# An antibody Fv and its variants against a GIY-YIG domain-containing protein

The starting design was an antibody Fv that lay across helices and a neighbouring strand of its target, a GIY-YIG domain-containing protein. The heavy chain (HC) supplied most of the interface, while the light chain (LC) mainly met the target's N-terminal region. All structures here were predicted, and effects on binding were computed from them rather than measured.

Target sequence: MHCSFEIIFMYTLYILRCKDNSLYTGIAKDLEKRLEMHRAGTGSKYVRAKSPFAVVYTETCKDRSSASKRESAVKKLSKIEKETLIK

Starting design: VH: QVQLVQSGAEVKKPGSSVKVSCKASGYLVYLFRISWVRQAPGQGLEYLGIIDLLTGTANYNEKFKGRVTITADKSTSTAYMELSSLRSEDTAVYYCARNVPEGKRVTGSLAVWGQGTMVTVSS VL: DVVMTQSPLSLPVTLGQPASISCRSSQSVLHRSGRNLLYWFQQRPGQSPRRLIYEGSNRASGVPDRFSGSGSGTDFTLKISRVEAEDVGVYYCMQSLYFPPTFGQGTKLEIK

Numbering is sequential along each chain. Binder residues carry HC or LC, and the others belong to the target.

In CDR-H1, HC Leu28, HC Leu31 and HC Phe32 covered a patch formed by Leu77, Glu81, Thr84 and Leu85. Nearby, salt bridges joined HC Asp52 to Arg70 and HC Arg33 to Glu59. CDR-H3 rested on the strand around Tyr57. This design was the first template, meaning the best design so far, on which each variant was built and against which it was judged.

## HC proline 101 to lysine

The lysine variant was predicted to bind more tightly and became the template. Proline had only grazed Thr84 and Lys87, whereas lysine lay against Tyr57, Ile86 and Lys87 and hydrogen-bonded to the backbone of the last two. HC Lys104 and HC Val106 also gained backbone hydrogen bonds with Thr58, although LC contacts with Ile7 and Thr12 thinned. Removing the rigid proline may have let CDR-H3 pair with the target strand.

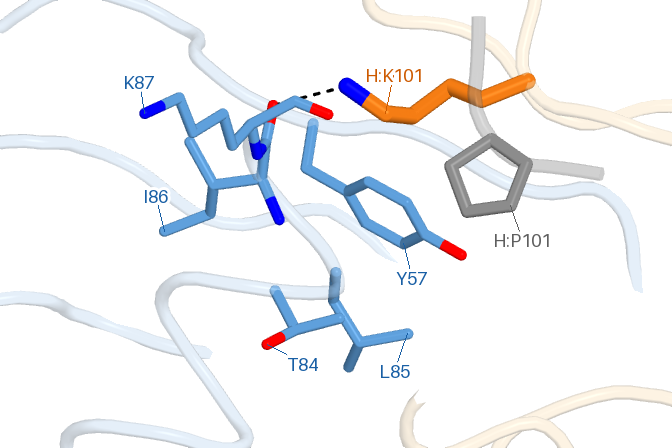
HC proline 101 to lysine, with the old side chain gray, the new one orange, and target residues including Tyr57, Ile86 and Lys87 blue. Here and below, any dashes link polar atoms that lie close in one sampled model; a bond that most other predictions lack is treated as absent in the text.

## HC lysine 104 to tyrosine and HC arginine 105 to threonine

Computed binding stayed about level with these mutations, so the template was kept. Tyrosine spread along Val55 through Thr58, preserving the backbone pairing with Thr58 but giving up lysine's hydrogen bond to the Val55 backbone. Threonine added a hydrogen bond to Thr58, and gains and losses may have cancelled.

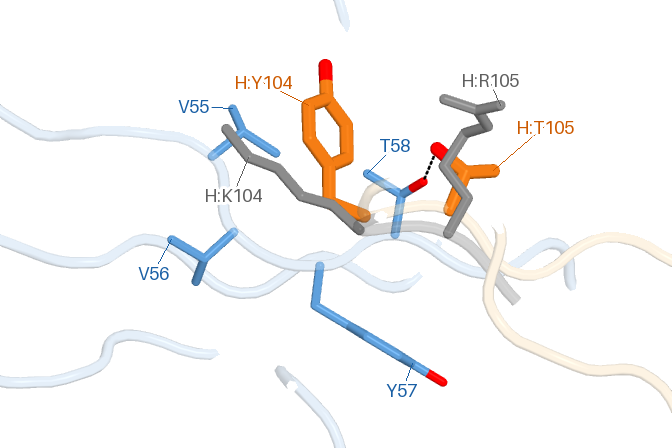
HC lysine 104 to tyrosine and HC arginine 105 to threonine, beside target Val55 through Thr58.

## HC leucine 54 to isoleucine and LC phenylalanine 99 to leucine

Together these mutations were predicted to weaken binding. The isoleucine kept Ala73 but no longer reached Leu77. The new LC leucine left Lys62 for Ile8 and a backbone bond with Glu6, while HC Val106 lost its pairing with Thr60. The new contacts apparently did not repay the losses.

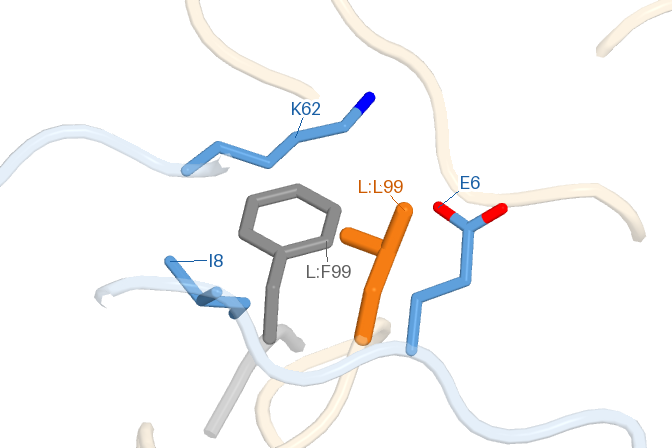
LC phenylalanine 99 to leucine, with target Glu6, Ile8 and Lys62.

## HC valine 106 to proline

With proline here, computed binding went down sharply. Valine had formed backbone hydrogen bonds with Thr58 and Thr60. Proline touched Tyr57 and Thr58 but made neither bond, and HC Lys101 and HC Lys104 lost contacts too. Proline has no amide hydrogen to donate and restricts the backbone, which probably disrupted the strand pairing.

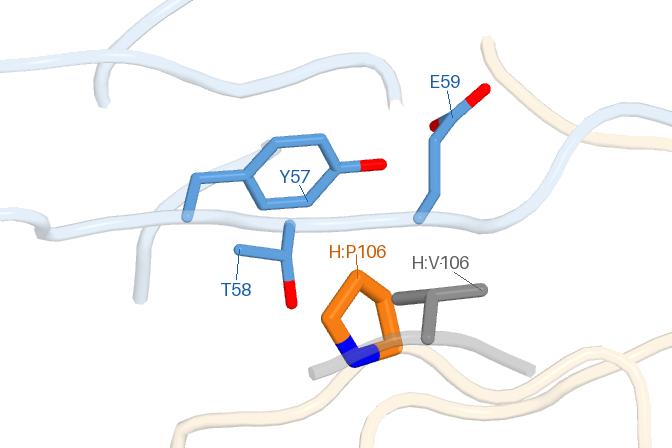
HC valine 106 to proline, against target Tyr57, Thr58 and Glu59.

## HC phenylalanine 32 to methionine and HC aspartate 52 to asparagine

This variant was predicted to bind far more weakly, and it could not be placed reliably on the target. In the template, the phenylalanine touched Leu85 and the aspartate paired with Arg70. Neutral asparagine cannot form that salt bridge, a plausible cause, though losing the aromatic ring may also have mattered.

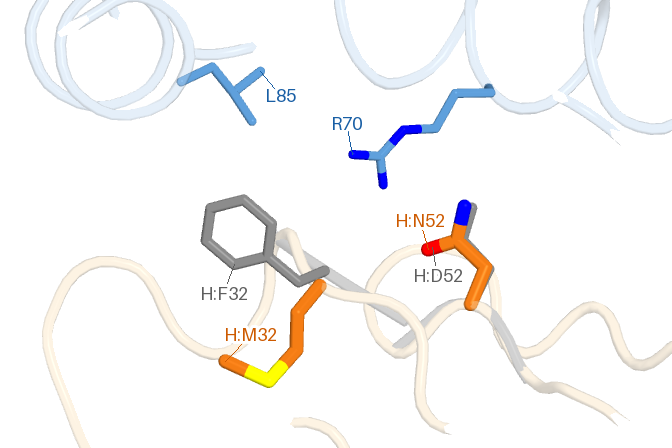
HC aspartate 52 to asparagine and HC phenylalanine 32 to methionine, laid onto the template's pose near target Arg70 and Leu85.

## HC leucine 28 to serine and HC lysine 101 to proline

Computed binding fell steeply for this pair, leaving no trustworthy pose. Proline removed the side chain that had reached Tyr57, Ile86 and Lys87, and serine offered little to replace leucine against Glu81 and Thr84. Since the starting design had docked with this same proline, the serine probably added to the damage.

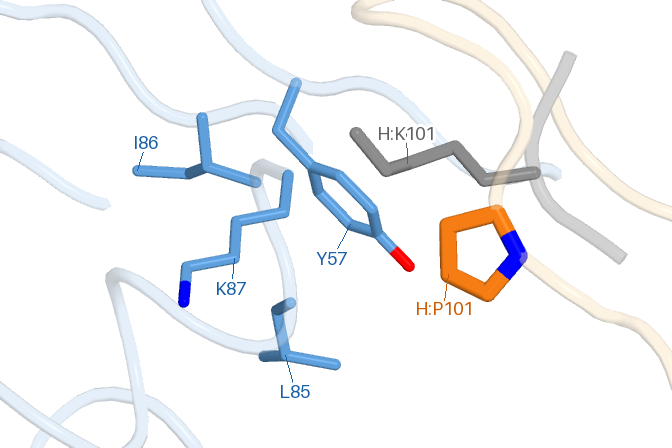
HC lysine 101 to proline, with target Tyr57 and Leu85 through Lys87.

## HC tyrosine 30 to asparagine and HC arginine 105 to tryptophan

The prediction for this combination was weaker binding. Tyrosine had hydrogen-bonded to Glu81, while the shorter asparagine found no lasting partner. Tryptophan settled against Thr58, which arginine had only brushed, but that seemingly fell short of compensating.

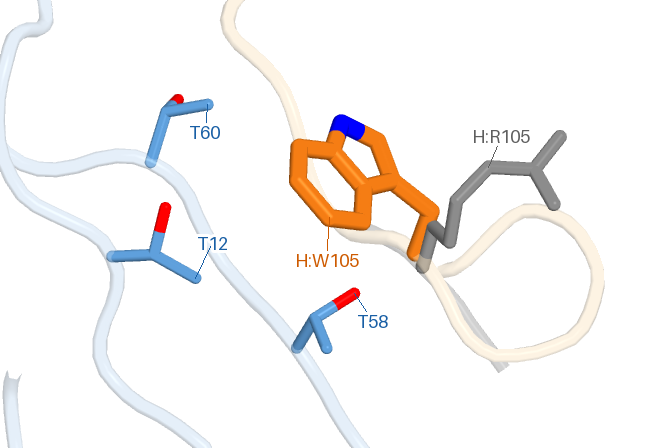
HC arginine 105 to tryptophan, near target Thr12, Thr58 and Thr60.

## HC aspartate 52 to alanine and HC leucine 54 to isoleucine

These CDR-H2 mutations were predicted to weaken binding greatly, and no dependable complex emerged. Alanine removed the charge facing Arg70, while isoleucine reshaped the side chain that had met Ala73 and Leu77. The same isoleucine had appeared in a milder loss earlier, which pointed toward the missing aspartate without isolating it.

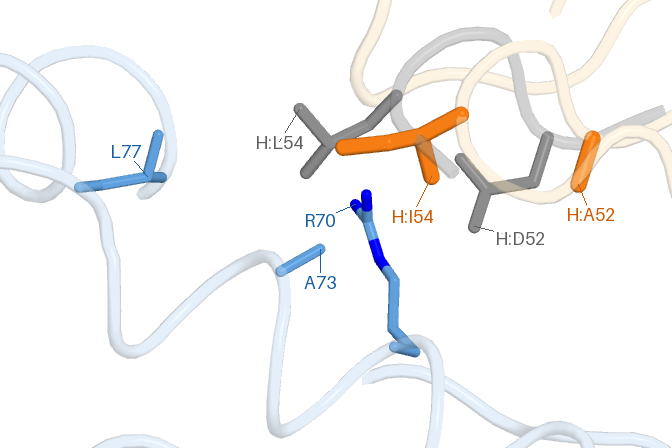
HC leucine 54 to isoleucine and HC aspartate 52 to alanine, with target Arg70, Ala73 and Leu77.

## HC arginine 33 to leucine and LC tyrosine 98 to phenylalanine

Here computed binding dropped a long way, and the pose became uncertain. Leucine could replace neither arginine's salt bridge to Glu59 nor its hydrogen bond to the Thr60 backbone. Phenylalanine retained the ring with which tyrosine could lean on Ile7, making the HC mutation the likelier cause.

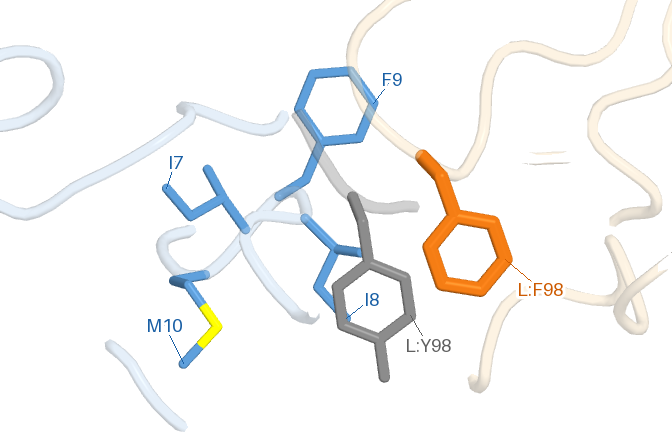
LC tyrosine 98 to phenylalanine, beside target Ile7 through Met10.

## HC arginine 33 to glutamate and LC arginine 32 to leucine

Replacing both arginines gave much weaker predicted binding and no settled pose. HC Arg33 had sat close to the like-charged Arg70, so an acid might have seemed suitable, but it would also face Glu59. That repulsion may have dominated. The LC mutation meanwhile removed a positive charge beside Asp30.

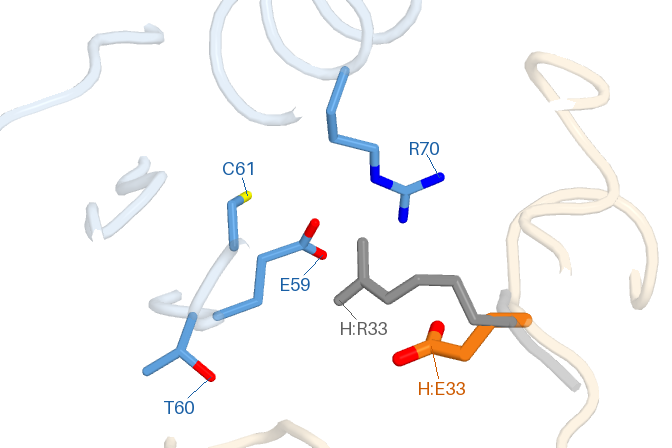
HC arginine 33 to glutamate, among target Glu59, Thr60, Cys61 and Arg70.

## HC leucine 31 to glutamine and LC phenylalanine 99 to tryptophan

Computed binding went down with this pair. Leucine had contacted Leu77, Thr84 and Leu85, with a backbone hydrogen bond to Arg70, and glutamine retained only Leu85. HC Leu28, HC Phe32 and HC Leu54 also lost contacts, suggesting that a polar residue loosened the hydrophobic cluster. Tryptophan kept Lys62 and added Ile8, but its own effect could not be separated.

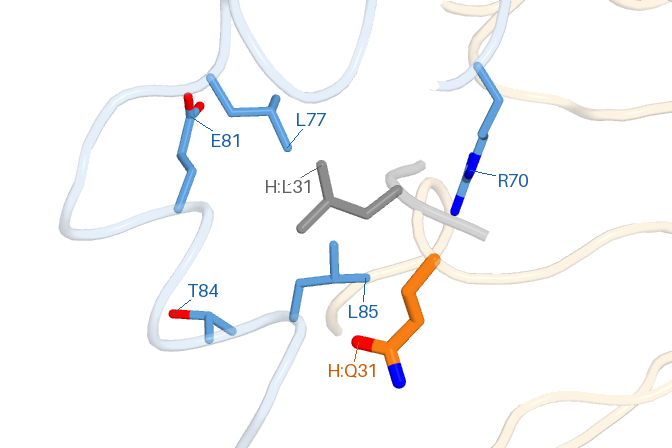
HC leucine 31 to glutamine, with target Arg70, Leu77, Glu81, Thr84 and Leu85.

## HC aspartate 52 to glutamate and HC arginine 105 to isoleucine

This variant was predicted to bind much more weakly and lacked a credible pose. Glutamate preserved the charge facing Arg70 but added a methylene, so the salt bridge may depend on reach as well as charge. The arginine had made little contact, although a branched isoleucine could have disturbed CDR-H3.

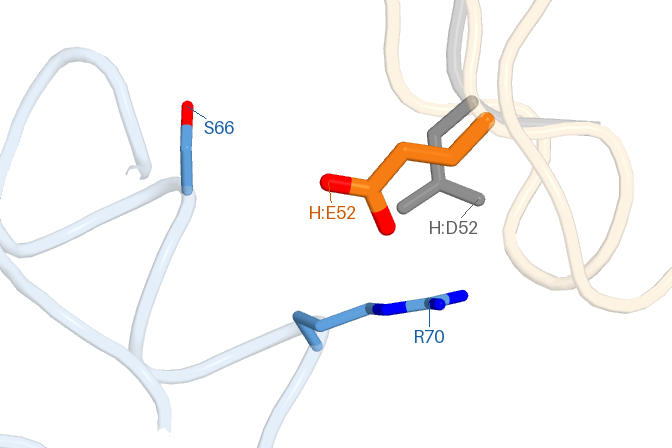
HC aspartate 52 to glutamate, near target Ser66 and Arg70.

## HC leucine 31 to glutamate and HC lysine 104 to leucine

A large fall in computed binding followed these mutations, with the docking left unresolved. Glutamate would put a charge against Leu77 and Leu85, close to Glu81, which is probably costly. The new leucine's side chain also could not hydrogen-bond to the Val55 backbone, a former partner of the lysine.

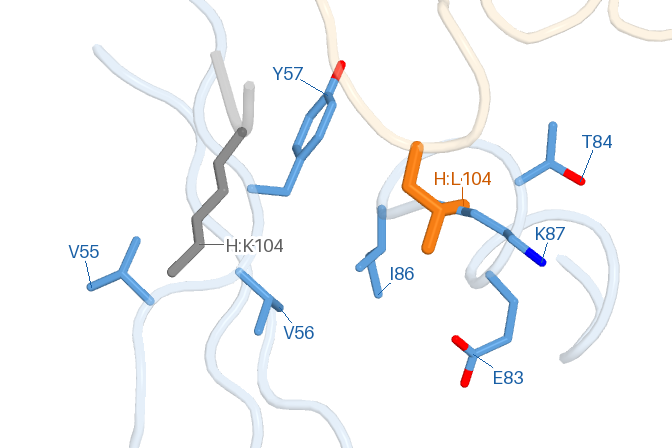
HC lysine 104 to leucine, laid onto the template's pose near target Val55, Val56, Tyr57 and Lys87.

## HC leucine 31 to valine and HC arginine 33 to aspartate

These CDR-H1 mutations were predicted to weaken binding severely. Without a reliable pose, the old contacts were the only guide. Valine would have less reach toward Leu77 and Leu85, and aspartate would turn the attraction to Glu59 into repulsion.

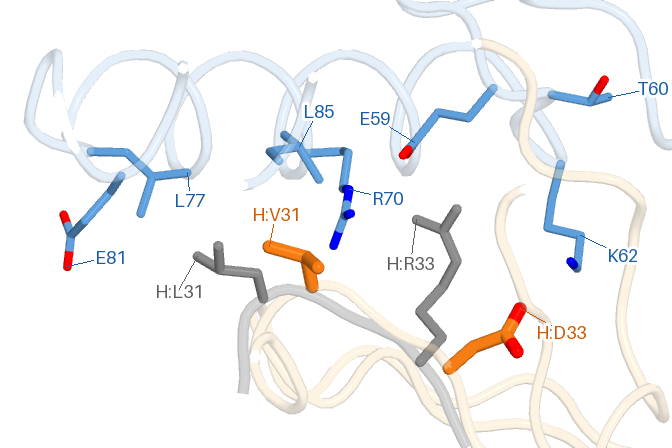
HC leucine 31 to valine and HC arginine 33 to aspartate, with target Glu59, Arg70, Leu77 and Leu85.

## HC valine 29 to serine and HC threonine 57 to tyrosine

Computed binding went up, and both mutations entered the template. Threonine had only skimmed Ser66 and Lys69, whereas the longer tyrosine lay against both and hydrogen-bonded to Ser65. HC Thr55 also met Lys69, though some contacts were lost, including the bond from HC Asn59 to Ser66. Better coverage of this helix seemed the likeliest explanation. HC position 29 had no stable target contact before or after, but an indirect contribution remained possible.

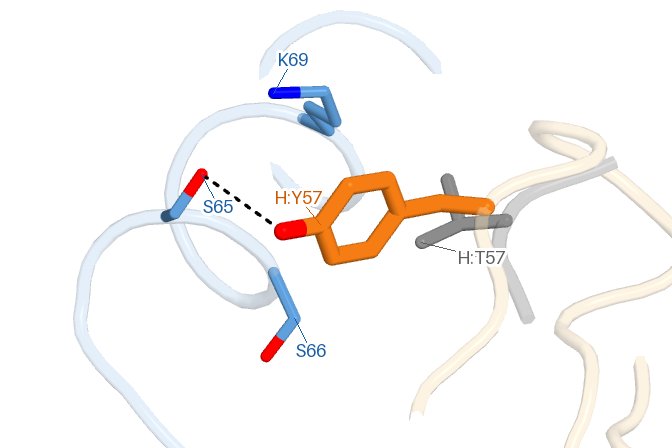
HC threonine 57 to tyrosine, against target Ser65, Ser66 and Lys69.

## HC arginine 105 to histidine and HC glycine 108 to isoleucine

This variant was predicted to bind far more tightly and became the template. Histidine hydrogen-bonded to Thr58, while isoleucine, like glycine, hardly reached Thr60. HC Leu31 gained contact with Glu81 and Thr84, and HC Arg33 with Glu59, while HC Lys101 lost its bond to Lys87. The contacts did not fully explain so large a gain, since threonine at HC position 105 had also bonded to Thr58 in a variant with no net benefit. Replacing the flexible glycine may have steadied the loop.

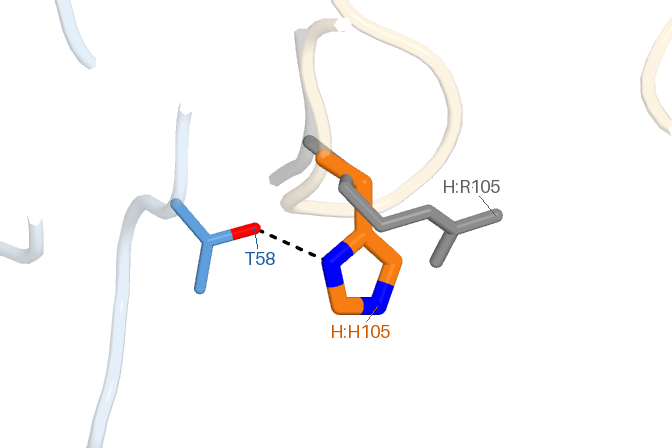
HC arginine 105 to histidine, beside target Thr58.

## HC leucine 54 to phenylalanine and LC serine 96 to arginine

The two larger side chains sent computed binding far down, and no convincing pose remained. Phenylalanine may have crowded the space that leucine filled at Ala73 and Leu77. Arginine brought bulk and charge to where serine had lightly touched the hydrophobic Met10. Either could have been responsible.

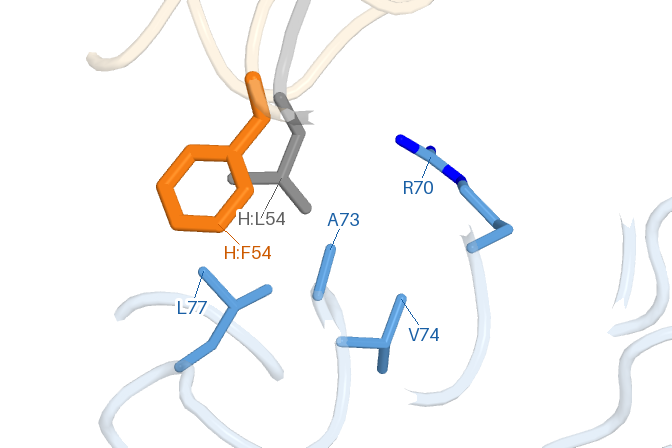
HC leucine 54 to phenylalanine, with target Arg70, Ala73, Val74 and Leu77.

## The resulting design and what the predictions favored

The best design carried five HC mutations: valine 29 to serine, threonine 57 to tyrosine, proline 101 to lysine, arginine 105 to histidine and glycine 108 to isoleucine. It had a confidently modelled interface and was predicted to bind far more tightly than the start.

Final design: VH: QVQLVQSGAEVKKPGSSVKVSCKASGYLSYLFRISWVRQAPGQGLEYLGIIDLLTGYANYNEKFKGRVTITADKSTSTAYMELSSLRSEDTAVYYCARNVKEGKHVTISLAVWGQGTMVTVSS VL: DVVMTQSPLSLPVTLGQPASISCRSSQSVLHRSGRNLLYWFQQRPGQSPRRLIYEGSNRASGVPDRFSGSGSGTDFTLKISRVEAEDVGVYYCMQSLYFPPTFGQGTKLEIK

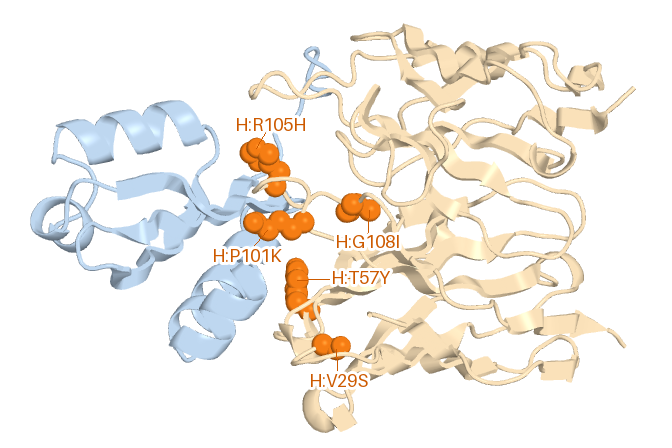
The whole final complex, with the target pale blue, the binder pale orange and side chains that differ from the start as orange spheres.

On the target's helical face, the predictions favored hydrophobic side chains of fitting size: leucines at HC positions 28, 31 and 54, with HC Phe32, over the surface from Ala73 to Leu85. Tyrosines at HC positions 30 and 57 supplied hydrogen bonds to Glu81 and Ser65. The favored charge pairs were HC Asp52 with Arg70 and HC Arg33 with Glu59. Every variant altering either fared far worse, though each carried a second mutation.

Along the target strand, the models preferred a CDR-H3 whose backbone could pair with Thr58 and Thr60 through HC Lys104 and HC Val106. That loop did best with lysine at HC position 101 reaching the target's C-terminal end, and with HC His105 and HC Ile108 together. The predictions argued against proline at HC position 101 or 106 and, less directly, against polar or shortened residues in the hydrophobic cluster, reshaping HC Leu54, or changing the charge or reach of the salt-bridging side chains.